The starting design is an antibody Fv whose heavy-chain and light-chain loops sit against a helix of the RNA-binding protein Hfq from an unclassified member of the Cyanobacteriota.

Target sequence: MELSPGIPSVRQLQAIIREQRLIELKLVVGEVLKGQLVWQDNLFLNLRSEGQSYMVSRLAIAYIQLL

Starting design: VH: EVQLVESGGGLVQPGGSLRLSCAASGFTLSDYYMHWVRQAPGKGLEWVAYIDSELDKKYYADSVKGRFTISADTSKNTAYLQMNSLRAEDTAVYYCARDAPNYYGPDVYFDYWGQGTLVTVSS VL: DIQMTQSPSSLSASVGDRVTITCRASQSINNYLAWYQQKPGKAPKLLIYSTSNLQSGVPSRFSGSRSGTDFTLTISSLQPEDFATYYCQQFGPPLTVTFGQGTKVEIK

This is the structural model for those sequences.
């Protein structure tokens, strides 16, 4: 399933990816991850945090804060 | 059928201004990222600017920052490049190019280009 | 900023020859590199995206590969219609698009 650029969240996340914005992900389990997004697909966001790469499920994210 | 048609090029004196247009057809402009890329006579390709017309975010090469403004009118399916304070080194063929959004990494590549419009900055 | 150094600047080859063109990035980069073909008086045409993916409609004699910071475009058997200038292109932070200087391929 391909992402649609007409979906507002996809478009915003793509801008965050291209700008290499520092962000904070709050996970529904309570953990907070801080880093930069590298890519996205229909299921995951790829976050680089402290030299480590995380594939974070979109469903696991409570909110995203732009820093 | 995807087409991009540039217009608005011509001869202008240093310090002058021109506005280029890139009329798009066969796709909805706001679904894509639109770029301007220029090529001085006998030289290579140089990226100039791009716009995310959905978010109204604009990005420029250092060589044109503060002098050029990229914009879009989604109702006319057209992108623009306003060029001010033109210099001799801005002489080039200006292409508009479409940045395909279906891959969501940081990758940027241009699947369609217009045929270009010539801008000549000369005394 | 990332510099893309393309080599050679020009080459001459015969129909049927294997041709290779190299772009070297000035620092470590991702696999997001594209190759374009440009014929005189025409706009560039996309050949390869993301290092090795062949664009639709591009002949299979074109291929792309990577070794470290060196990216290679290969034409396995040069054809008369392949006379052109070839450019590599990369997108890098912060939000810059960079092209190589170009390689002119001439048919003997």
């Amino acid at each position: 399933m391909e992402l649609s650029p007409g979906i507002p969240s996809v478009r915003q996340l793509q801008a965050i990816i291209r700008e290499q914005r520092l962000i904070e992900l709050k996970l529904v389990v309570g953990e907070v991850l801080k880093g930069q997004l590298v890519w996205q697909d229909n299921l995951f966001l790829n976050l680089r945090s402290e030299g480590q790469s995380y594939m974070v499920s979109r469903l696991a994210i409570a909110y995203i804060q732009l820093l | 059928e995807v087409q991009l048609v540039e217009s608005g090029g011509g001869l202008v004196q240093p310090g002058g201004s021109l506005r280029l247009s890139c009329a798009a057809s066969g796709f909805t402009l706001s679904d894509y990222y639109m770029h301007w890329v220029r090529q001085a006579p006998g030289k290579g390709l140089e990226w100039v600017a791009y716009i995310d017309s959905e978010l109204d975010k604009k990005y420029y090469a250092d060589s044109v920052k503060g002098r050029f403004t990229i914009s879009a009118d989604t109702s006319k399916n057209t992108a623009y490049l306003q060029m001010n304070s033109l210099r001799a080194e801005d002489t080039a063929v200006y292409y508009c190019a479409r940045d395909a959004p279906n891959y969501y990494g940081p990758d940027v590549y241009f699947d369609y280009w217009g045929q270009g419009t010539l801008v000549t900055v000369s005394s | 900023d990332i510099q893309m150094t393309q080599s050679p600047s020009s080459l001459s080859a015969s129909v049927g020859d294997r041709v290779t063109i190299t772009c070297r990035a000035s620092q470590s980069i991702n696999n997001y590199l594209a190759w374009y073909q440009q014929k005189p008086g025409k706009a560039p045409k996309l050949l390869i995206y993301s290092t090795s993916n062949l664009q639709s409609g591009v002949p299979s004699r074109f291929s792309g590969s990577r070794s470290g910071t060196d990216f290679t475009l290969t034409i396995s058997s040069l054809q008369p219609e392949d006379f052109a200038t070839y450019y590599c292109q990369q997108f890098g932070p912060p939000l810059t698009v960079t092209f190589g200087q170009g390689t002119k391929v001439e048919i003997k």

Residues are numbered sequentially along each chain. Heavy-chain Asp52 forms a salt bridge with target Arg11, heavy-chain Asp99 with target Arg18, and heavy-chain Lys57 with target Glu19. Heavy-chain Tyr33 lies against both arginines, while the light chain meets target Arg18, Glu19 and Gln20.

All structures and outcomes here are computed, and none has been checked by experiment. Each variant is compared with the parent, meaning the best design up to that point.

## Heavy-chain Tyr103

Q: What does heavy-chain Y103M do in CDR-H3?

A: It is predicted to stabilize the complex and joins the parent. The tyrosine only grazed target Gln14. Methionine settles against target Leu3, Pro5, Val10, Arg11 and Gln14, and its backbone hydrogen-bonds to target Gln40. Heavy-chain Asn102 also gains a backbone hydrogen bond to target Gln14, although heavy-chain Lys57 comes near the like charge of target Arg21. A flexible, nonpolar side chain probably suits this largely hydrophobic patch.

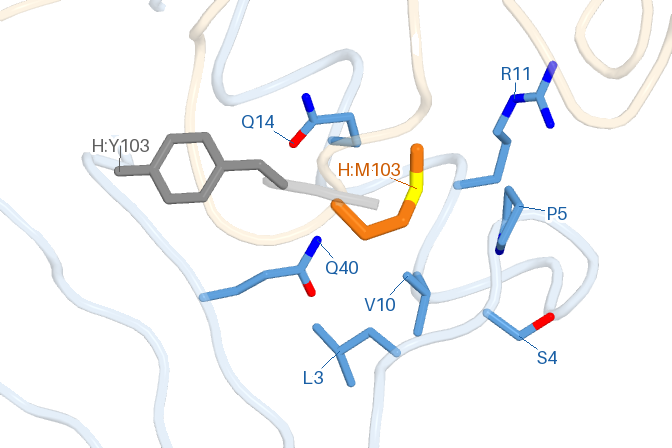
Heavy-chain Y103M near target Leu3, Pro5, Val10 and Gln14, with the old binder laid onto the new pose, the old side chain gray, the new one orange and target residues blue. Each close-up shows one of several predicted models, with close polar atoms joined by dashes; only those that persist from model to model count as bonds in the text.

## Heavy-chain Tyr50

Q: How does heavy-chain Y50E fare in CDR-H2?

A: The calculation disfavors it. Glutamate turns a faint contact with target Arg18 into a salt bridge, but light-chain Leu95 loses contact with target Glu19. Since the arginine already pairs with heavy-chain Asp99, another acid may not repay the loss of the ring.

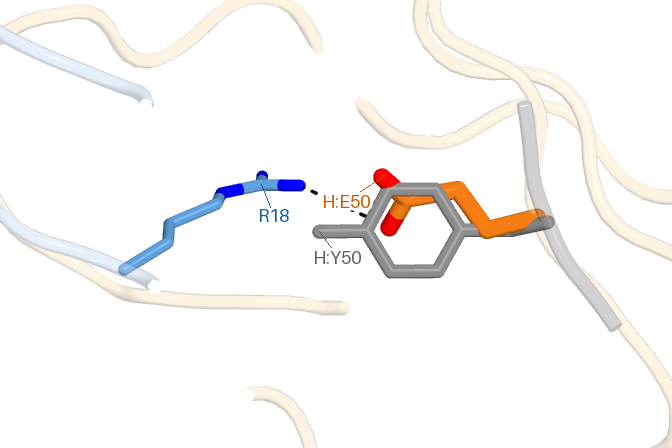
Heavy-chain Y50E beside target Arg18.

## Heavy-chain Gly105

Q: What happens when heavy-chain G105F adds a ring to CDR-H3?

A: The predicted effect is positive, and the mutation is kept. The backbone hydrogen bond to target Gln14 survives, and phenylalanine now rests against target Trp39, an aromatic contact that likely explains the gain. Target Arg18 also trades a hydrogen bond with the heavy-chain Asp107 backbone for one with the light-chain Leu95 backbone.

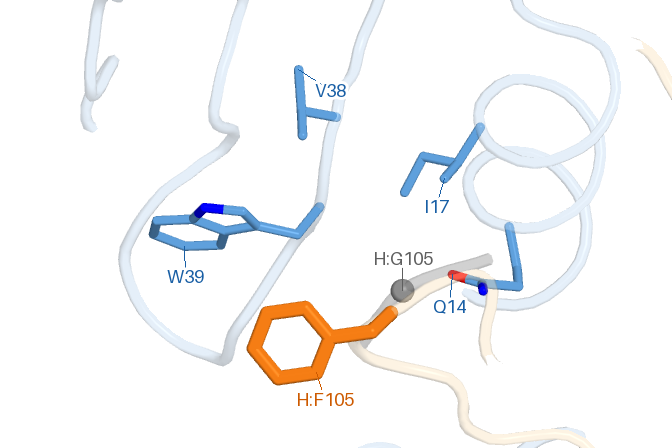
Heavy-chain G105F with target Gln14, Ile17, Val38 and Trp39.

## Tryptophan at heavy-chain 103

Q: What is the effect of heavy-chain M103W?

A: It is predicted to diminish binding. Tryptophan touches the same target residues as methionine and keeps the bond to target Gln40, while heavy-chain Asp107 regains its backbone bond to target Arg18. These contacts do not explain the decline, though a rigid ring may fit the patch less comfortably.

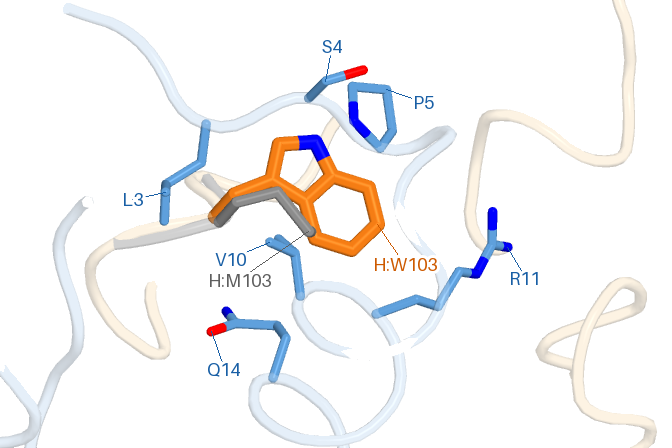
Heavy-chain M103W among target Leu3, Pro5, Val10, Arg11 and Gln14.

## Heavy-chain Asp31

Q: What comes of heavy-chain D31W in CDR-H1?

A: Predicted binding is essentially unchanged, so the parent stays. Aspartate only brushes target Pro5 and Arg11, whereas tryptophan lies against target Pro5 and Gly6. Covering more of this target loop brings no evident benefit.

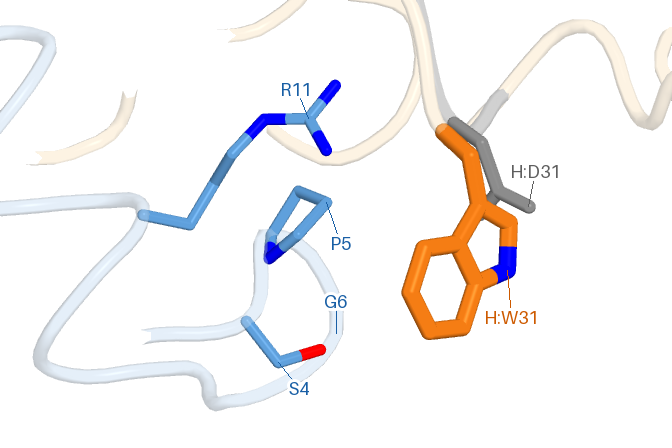
Heavy-chain D31W near target Ser4, Pro5, Gly6 and Arg11.

## Heavy-chain Asp99

Q: How does the complex respond to heavy-chain D99Q in CDR-H3?

A: The calculation strongly disfavors it. Aspartate forms a salt bridge with target Arg18, which neutral glutamine cannot do. The variant cannot be placed reliably on the target, so its contacts are uncertain, but the result suggests that this charge pair anchors the interface.

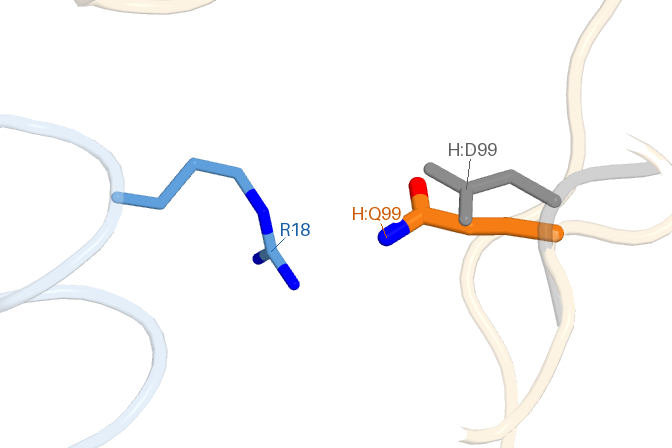
Heavy-chain D99Q with target Arg18.

## Heavy-chain Asp107

Q: What does heavy-chain D107Y change in CDR-H3?

A: The predicted effect is neutral, and the parent is retained. Aspartate scarcely reaches target Arg18. With tyrosine, the backbone here hydrogen-bonds to that arginine, while light-chain Leu95 loses its own backbone bond to it. The exchange may simply balance out.

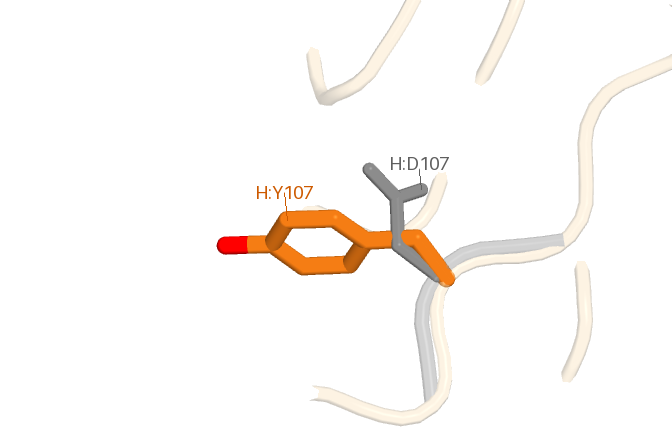
Heavy-chain D107Y, with no target residue close enough to be drawn.

## Asparagine at heavy-chain 103

Q: Where does heavy-chain M103N lead?

A: It is predicted to destabilize the complex greatly. Asparagine keeps contact with target Leu3, Pro5, Val10 and Gln40 and adds a hydrogen bond to the Leu3 backbone, but no longer lies against target Arg11 or Gln14. Light-chain Leu95 also loses its backbone bond to target Arg18. A short polar group is probably a poor cover for this nonpolar surface.

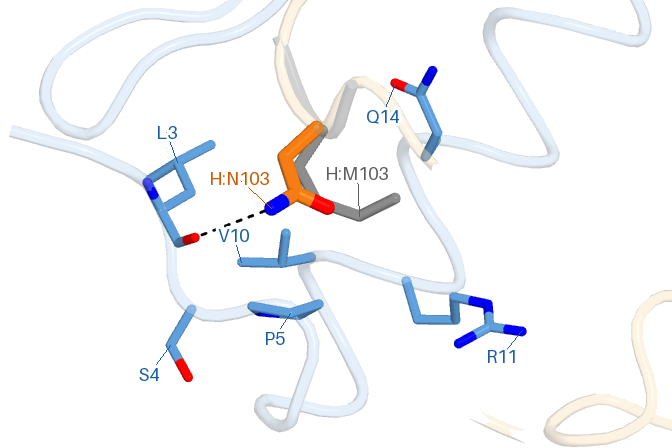
Heavy-chain M103N near target Leu3, Pro5, Val10, Arg11 and Gln14.

## Light-chain Leu95

Q: What follows from light-chain L95R in CDR-L3?

A: The calculation finds little difference, and the mutation is not kept. Leucine touches target Arg18 and Glu19 and shares a backbone hydrogen bond with Arg18. Arginine retains only the Glu19 contact and forms no salt bridge, which suggests a fairly tolerant position.

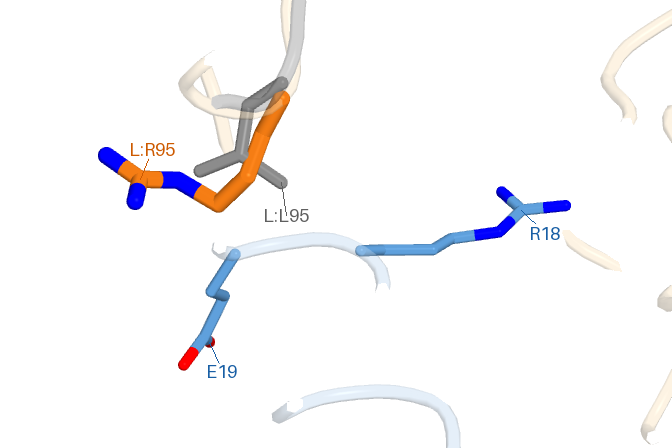
Light-chain L95R beside target Arg18 and Glu19.

## Heavy-chain Tyr104 and light-chain Leu95

Q: How does the pair Y104S/L95N, heavy-chain and light-chain respectively, perform?

A: Together they are predicted to boost binding, and both enter the parent. Heavy-chain Tyr104 lay against target Glu2, Leu3 and Asp41 and hydrogen-bonded to the Leu3 backbone. Serine gives these up, keeps the backbone-to-backbone bond with target Gln40, and adds a side-chain bond to that residue's backbone. Light-chain Asn95 still touches target Arg18 and Glu19 but lacks leucine's backbone bond. Neither mutation can be credited separately.

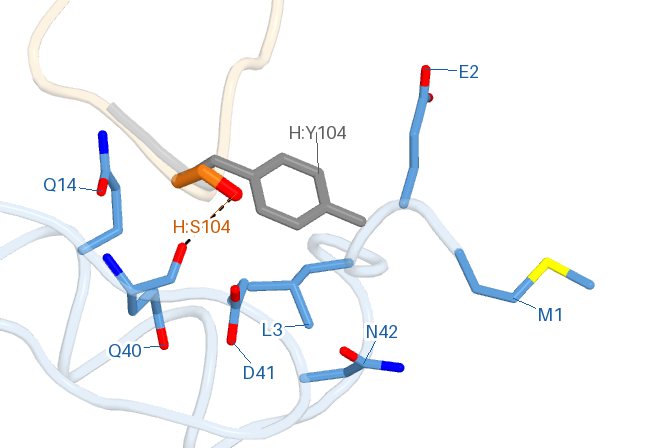
Heavy-chain Y104S near target Glu2, Leu3, Gln40 and Asp41.

## Tyrosine at heavy-chain 103

Q: What does heavy-chain M103Y, a return to the starting residue, do in this parent?

A: The predicted effect is strongly negative. Tyrosine now reaches target Leu3, Pro5, Val10 and Gln14 and keeps the backbone bond to target Gln40, losing only the contact with target Arg11. That small difference hardly explains so large a drop. As with tryptophan, a ring may adapt less well than methionine.

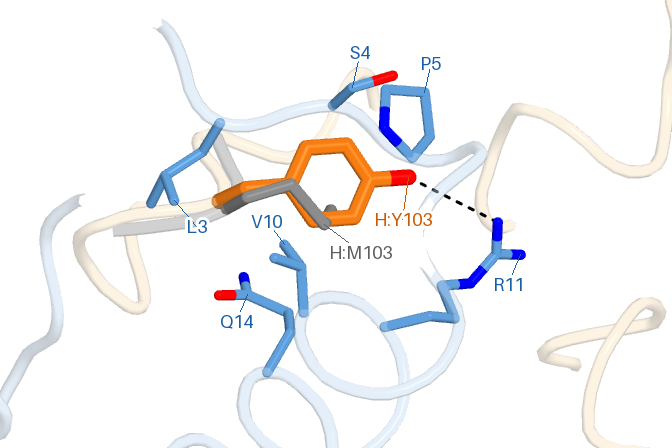
Heavy-chain M103Y among target Leu3, Pro5, Val10, Arg11 and Gln14.

## Heavy-chain Tyr33

Q: What happens with heavy-chain Y33A in CDR-H1?

A: Binding is predicted to diminish sharply. Tyrosine lies against target Arg11 and Arg18, which alanine can hardly reach. A new backbone hydrogen bond from heavy-chain Asp31 to target Arg11 does not compensate. Aromatic rings pair well with arginine side chains, and that support is probably what is missing.

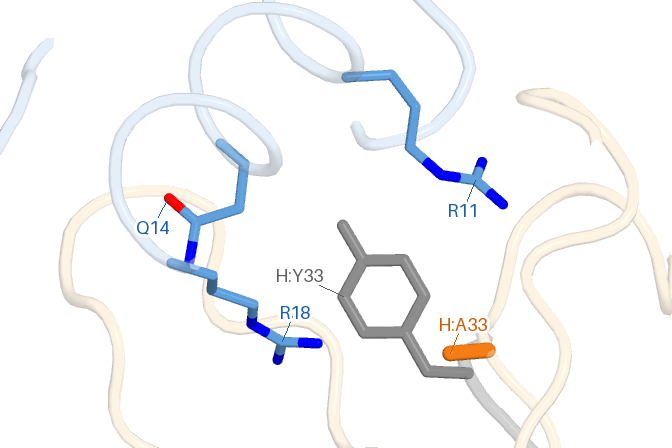
Heavy-chain Y33A with target Arg11, Gln14 and Arg18.

## Heavy-chain Glu54

Q: How is heavy-chain E54T received in CDR-H2?

A: It leaves the predicted stability about level, and the parent stands. Threonine touches target Arg11 as glutamate does. The glutamate makes no salt bridge in the parent, which may be why its charge is dispensable.

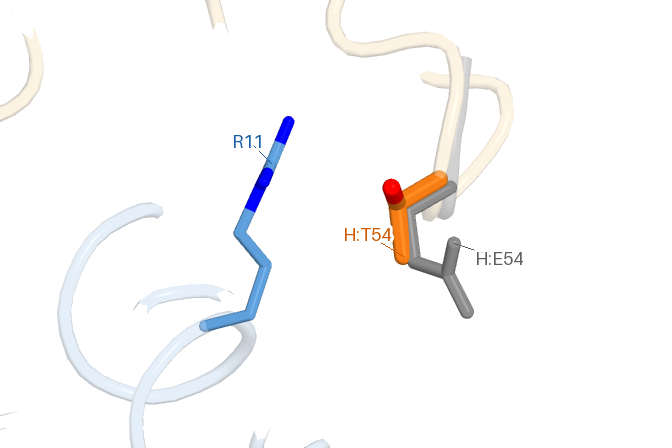
Heavy-chain E54T beside target Arg11.

## Heavy-chain Val108

Q: What does heavy-chain V108Y bring to CDR-H3?

A: It is disfavored by the calculation. Valine makes only marginal contact with target Arg18, whereas tyrosine presses against it, and heavy-chain Asp107 gains a backbone bond to the same residue. The added contacts do not account for the decline, though crowding around the arginine is possible.

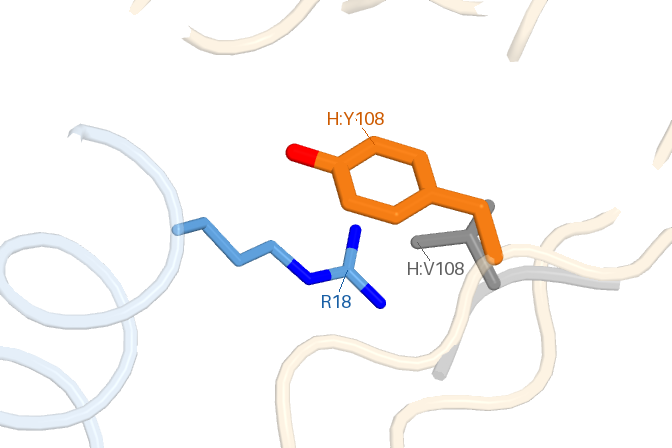
Heavy-chain V108Y beside target Arg18.

## Heavy-chain Met103 and Pro106

Q: What is the combined effect of heavy-chain M103S/P106Q?

A: The pair is predicted to destabilize the complex severely. Serine loses methionine's broad contact and only skims target Leu3, Gln40 and Asp41, while glutamine touches target Ile17 as proline does. Heavy-chain Asn102 loses its bond to target Gln14, and heavy-chain Ser104 its side-chain bond to target Gln40. Gains at heavy-chain Pro101 and light-chain Pro94 and Asn95 do not offset this. Losing methionine is a plausible cause, but losing proline's rigidity could also contribute.

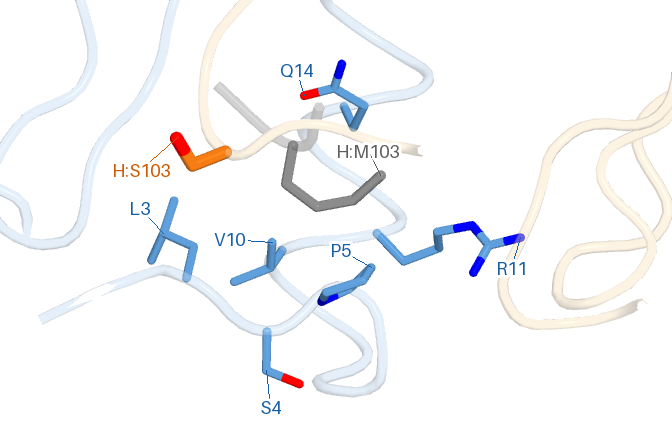
Heavy-chain M103S near target Leu3, Pro5, Val10, Arg11 and Gln14.

## Heavy-chain Ser104

Q: What difference does heavy-chain S104V make?

A: The calculation is indifferent to it, so serine stays. Valine keeps the backbone-to-backbone bond with target Gln40 but cannot make serine's side-chain bond. Light-chain Pro94 gains contact with target Glu19, and light-chain Asn95 a backbone bond with target Arg18. The serine hydroxyl therefore appears to be optional.

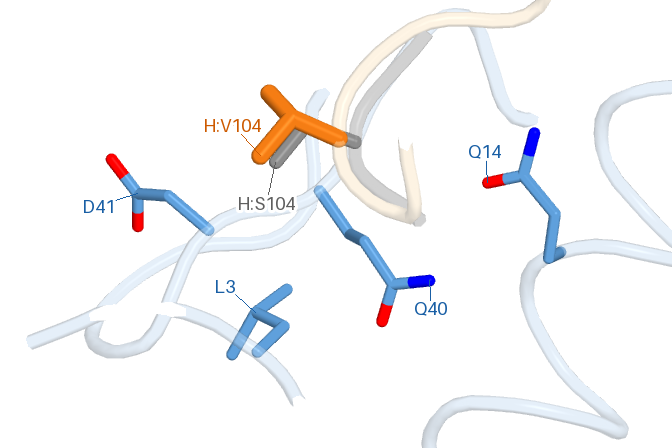
Heavy-chain S104V with target Leu3, Gln14, Gln40 and Asp41.

## Glutamate at heavy-chain 99

Q: How does heavy-chain D99E turn out?

A: The calculation favors it, and it becomes part of the parent. The longer acid preserves the salt bridge with target Arg18, and heavy-chain Tyr50 now lies against that arginine and hydrogen-bonds to it. Heavy-chain Asp31 gains contact with target Pro5, while heavy-chain Met103 loses contact with target Arg11. The extra reach may let Arg18 sit better among its partners.

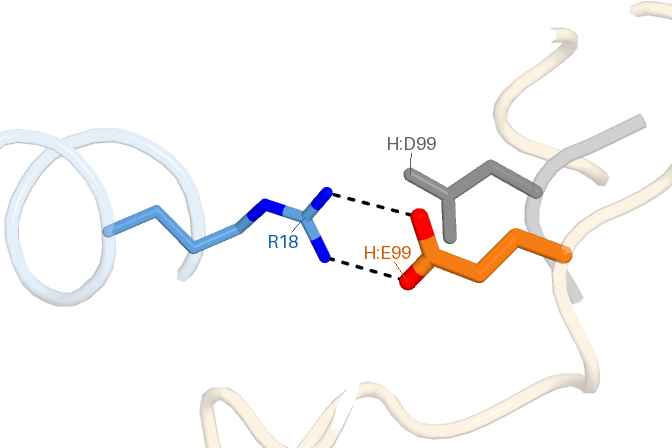
Heavy-chain D99E beside target Arg18.

## Heavy-chain Tyr33 and Leu55

Q: What results from heavy-chain Y33S/L55D, in CDR-H1 and CDR-H2?

A: The predicted effect is heavily negative. Serine replaces the ring's contact with target Arg18 by a hydrogen bond. Leucine lay against target Arg11 and Gln12, but aspartate sits near the like-charged target Glu19. Heavy-chain Asp52 leaves target Arg11 for Arg18 and also approaches Glu19. Heavy-chain Glu54 takes up a salt bridge with Arg11, and heavy-chain Tyr50 loses its hydrogen bond to Arg18. Both the missing ring and charge repulsion may contribute, but their shares cannot be separated.

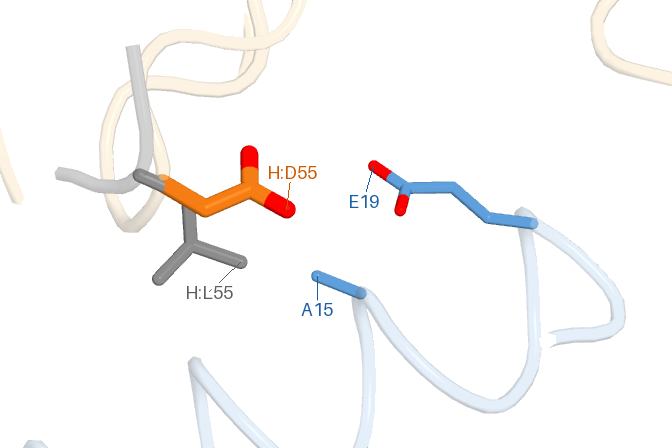
Heavy-chain L55D near target Ala15 and Glu19, with the old binder laid onto the new pose.

## The resulting design

The best design carries heavy-chain D99E/Y103M/Y104S/G105F and light-chain L95N. The calculation favors it by a wide margin over the start and models its interface with confidence.

Final design: VH: EVQLVESGGGLVQPGGSLRLSCAASGFTLSDYYMHWVRQAPGKGLEWVAYIDSELDKKYYADSVKGRFTISADTSKNTAYLQMNSLRAEDTAVYYCAREAPNMSFPDVYFDYWGQGTLVTVSS VL: DIQMTQSPSSLSASVGDRVTITCRASQSINNYLAWYQQKPGKAPKLLIYSTSNLQSGVPSRFSGSRSGTDFTLTISSLQPEDFATYYCQQFGPPNTVTFGQGTKVEIK

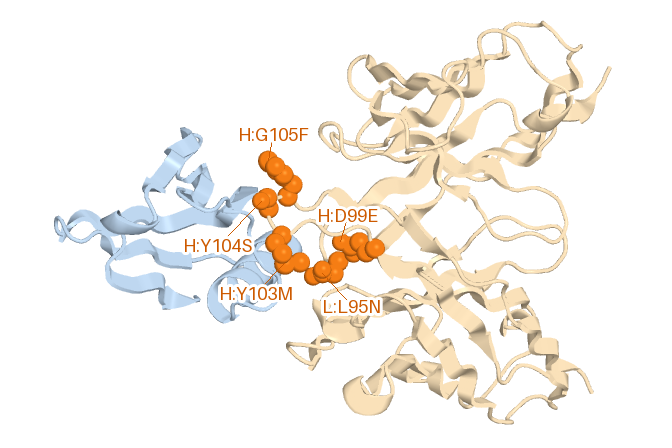
The whole final complex, with the target pale blue, the binder pale orange and side chains that differ from the start as orange spheres.

## What this target wants

Around target Arg18, the predictions favor an acid at heavy-chain 99, preferably glutamate, supported by tyrosines at heavy-chain 33 and 50. The starting salt bridges, heavy-chain Asp52 with target Arg11 and heavy-chain Lys57 with target Glu19, remain in the final model, although neither binder residue was mutated.

On the patch formed by target Leu3, Pro5, Val10 and Gln14, they favor flexible, nonpolar methionine at heavy-chain 103. They also favor phenylalanine at heavy-chain 105 against target Trp39. Serine and valine serve about equally at heavy-chain 104, where the backbone bonds to target Gln40. Heavy-chain 31, 54 and 107 and light-chain 95 tolerate the changes tried.

The predictions argue against neutralizing heavy-chain 99, shrinking heavy-chain 33, or putting rings or short polar groups at heavy-chain 103. They also disfavor glutamate at heavy-chain 50, tyrosine at heavy-chain 108 and, less certainly, an acid at heavy-chain 55. An added contact or salt bridge does not by itself improve predicted binding.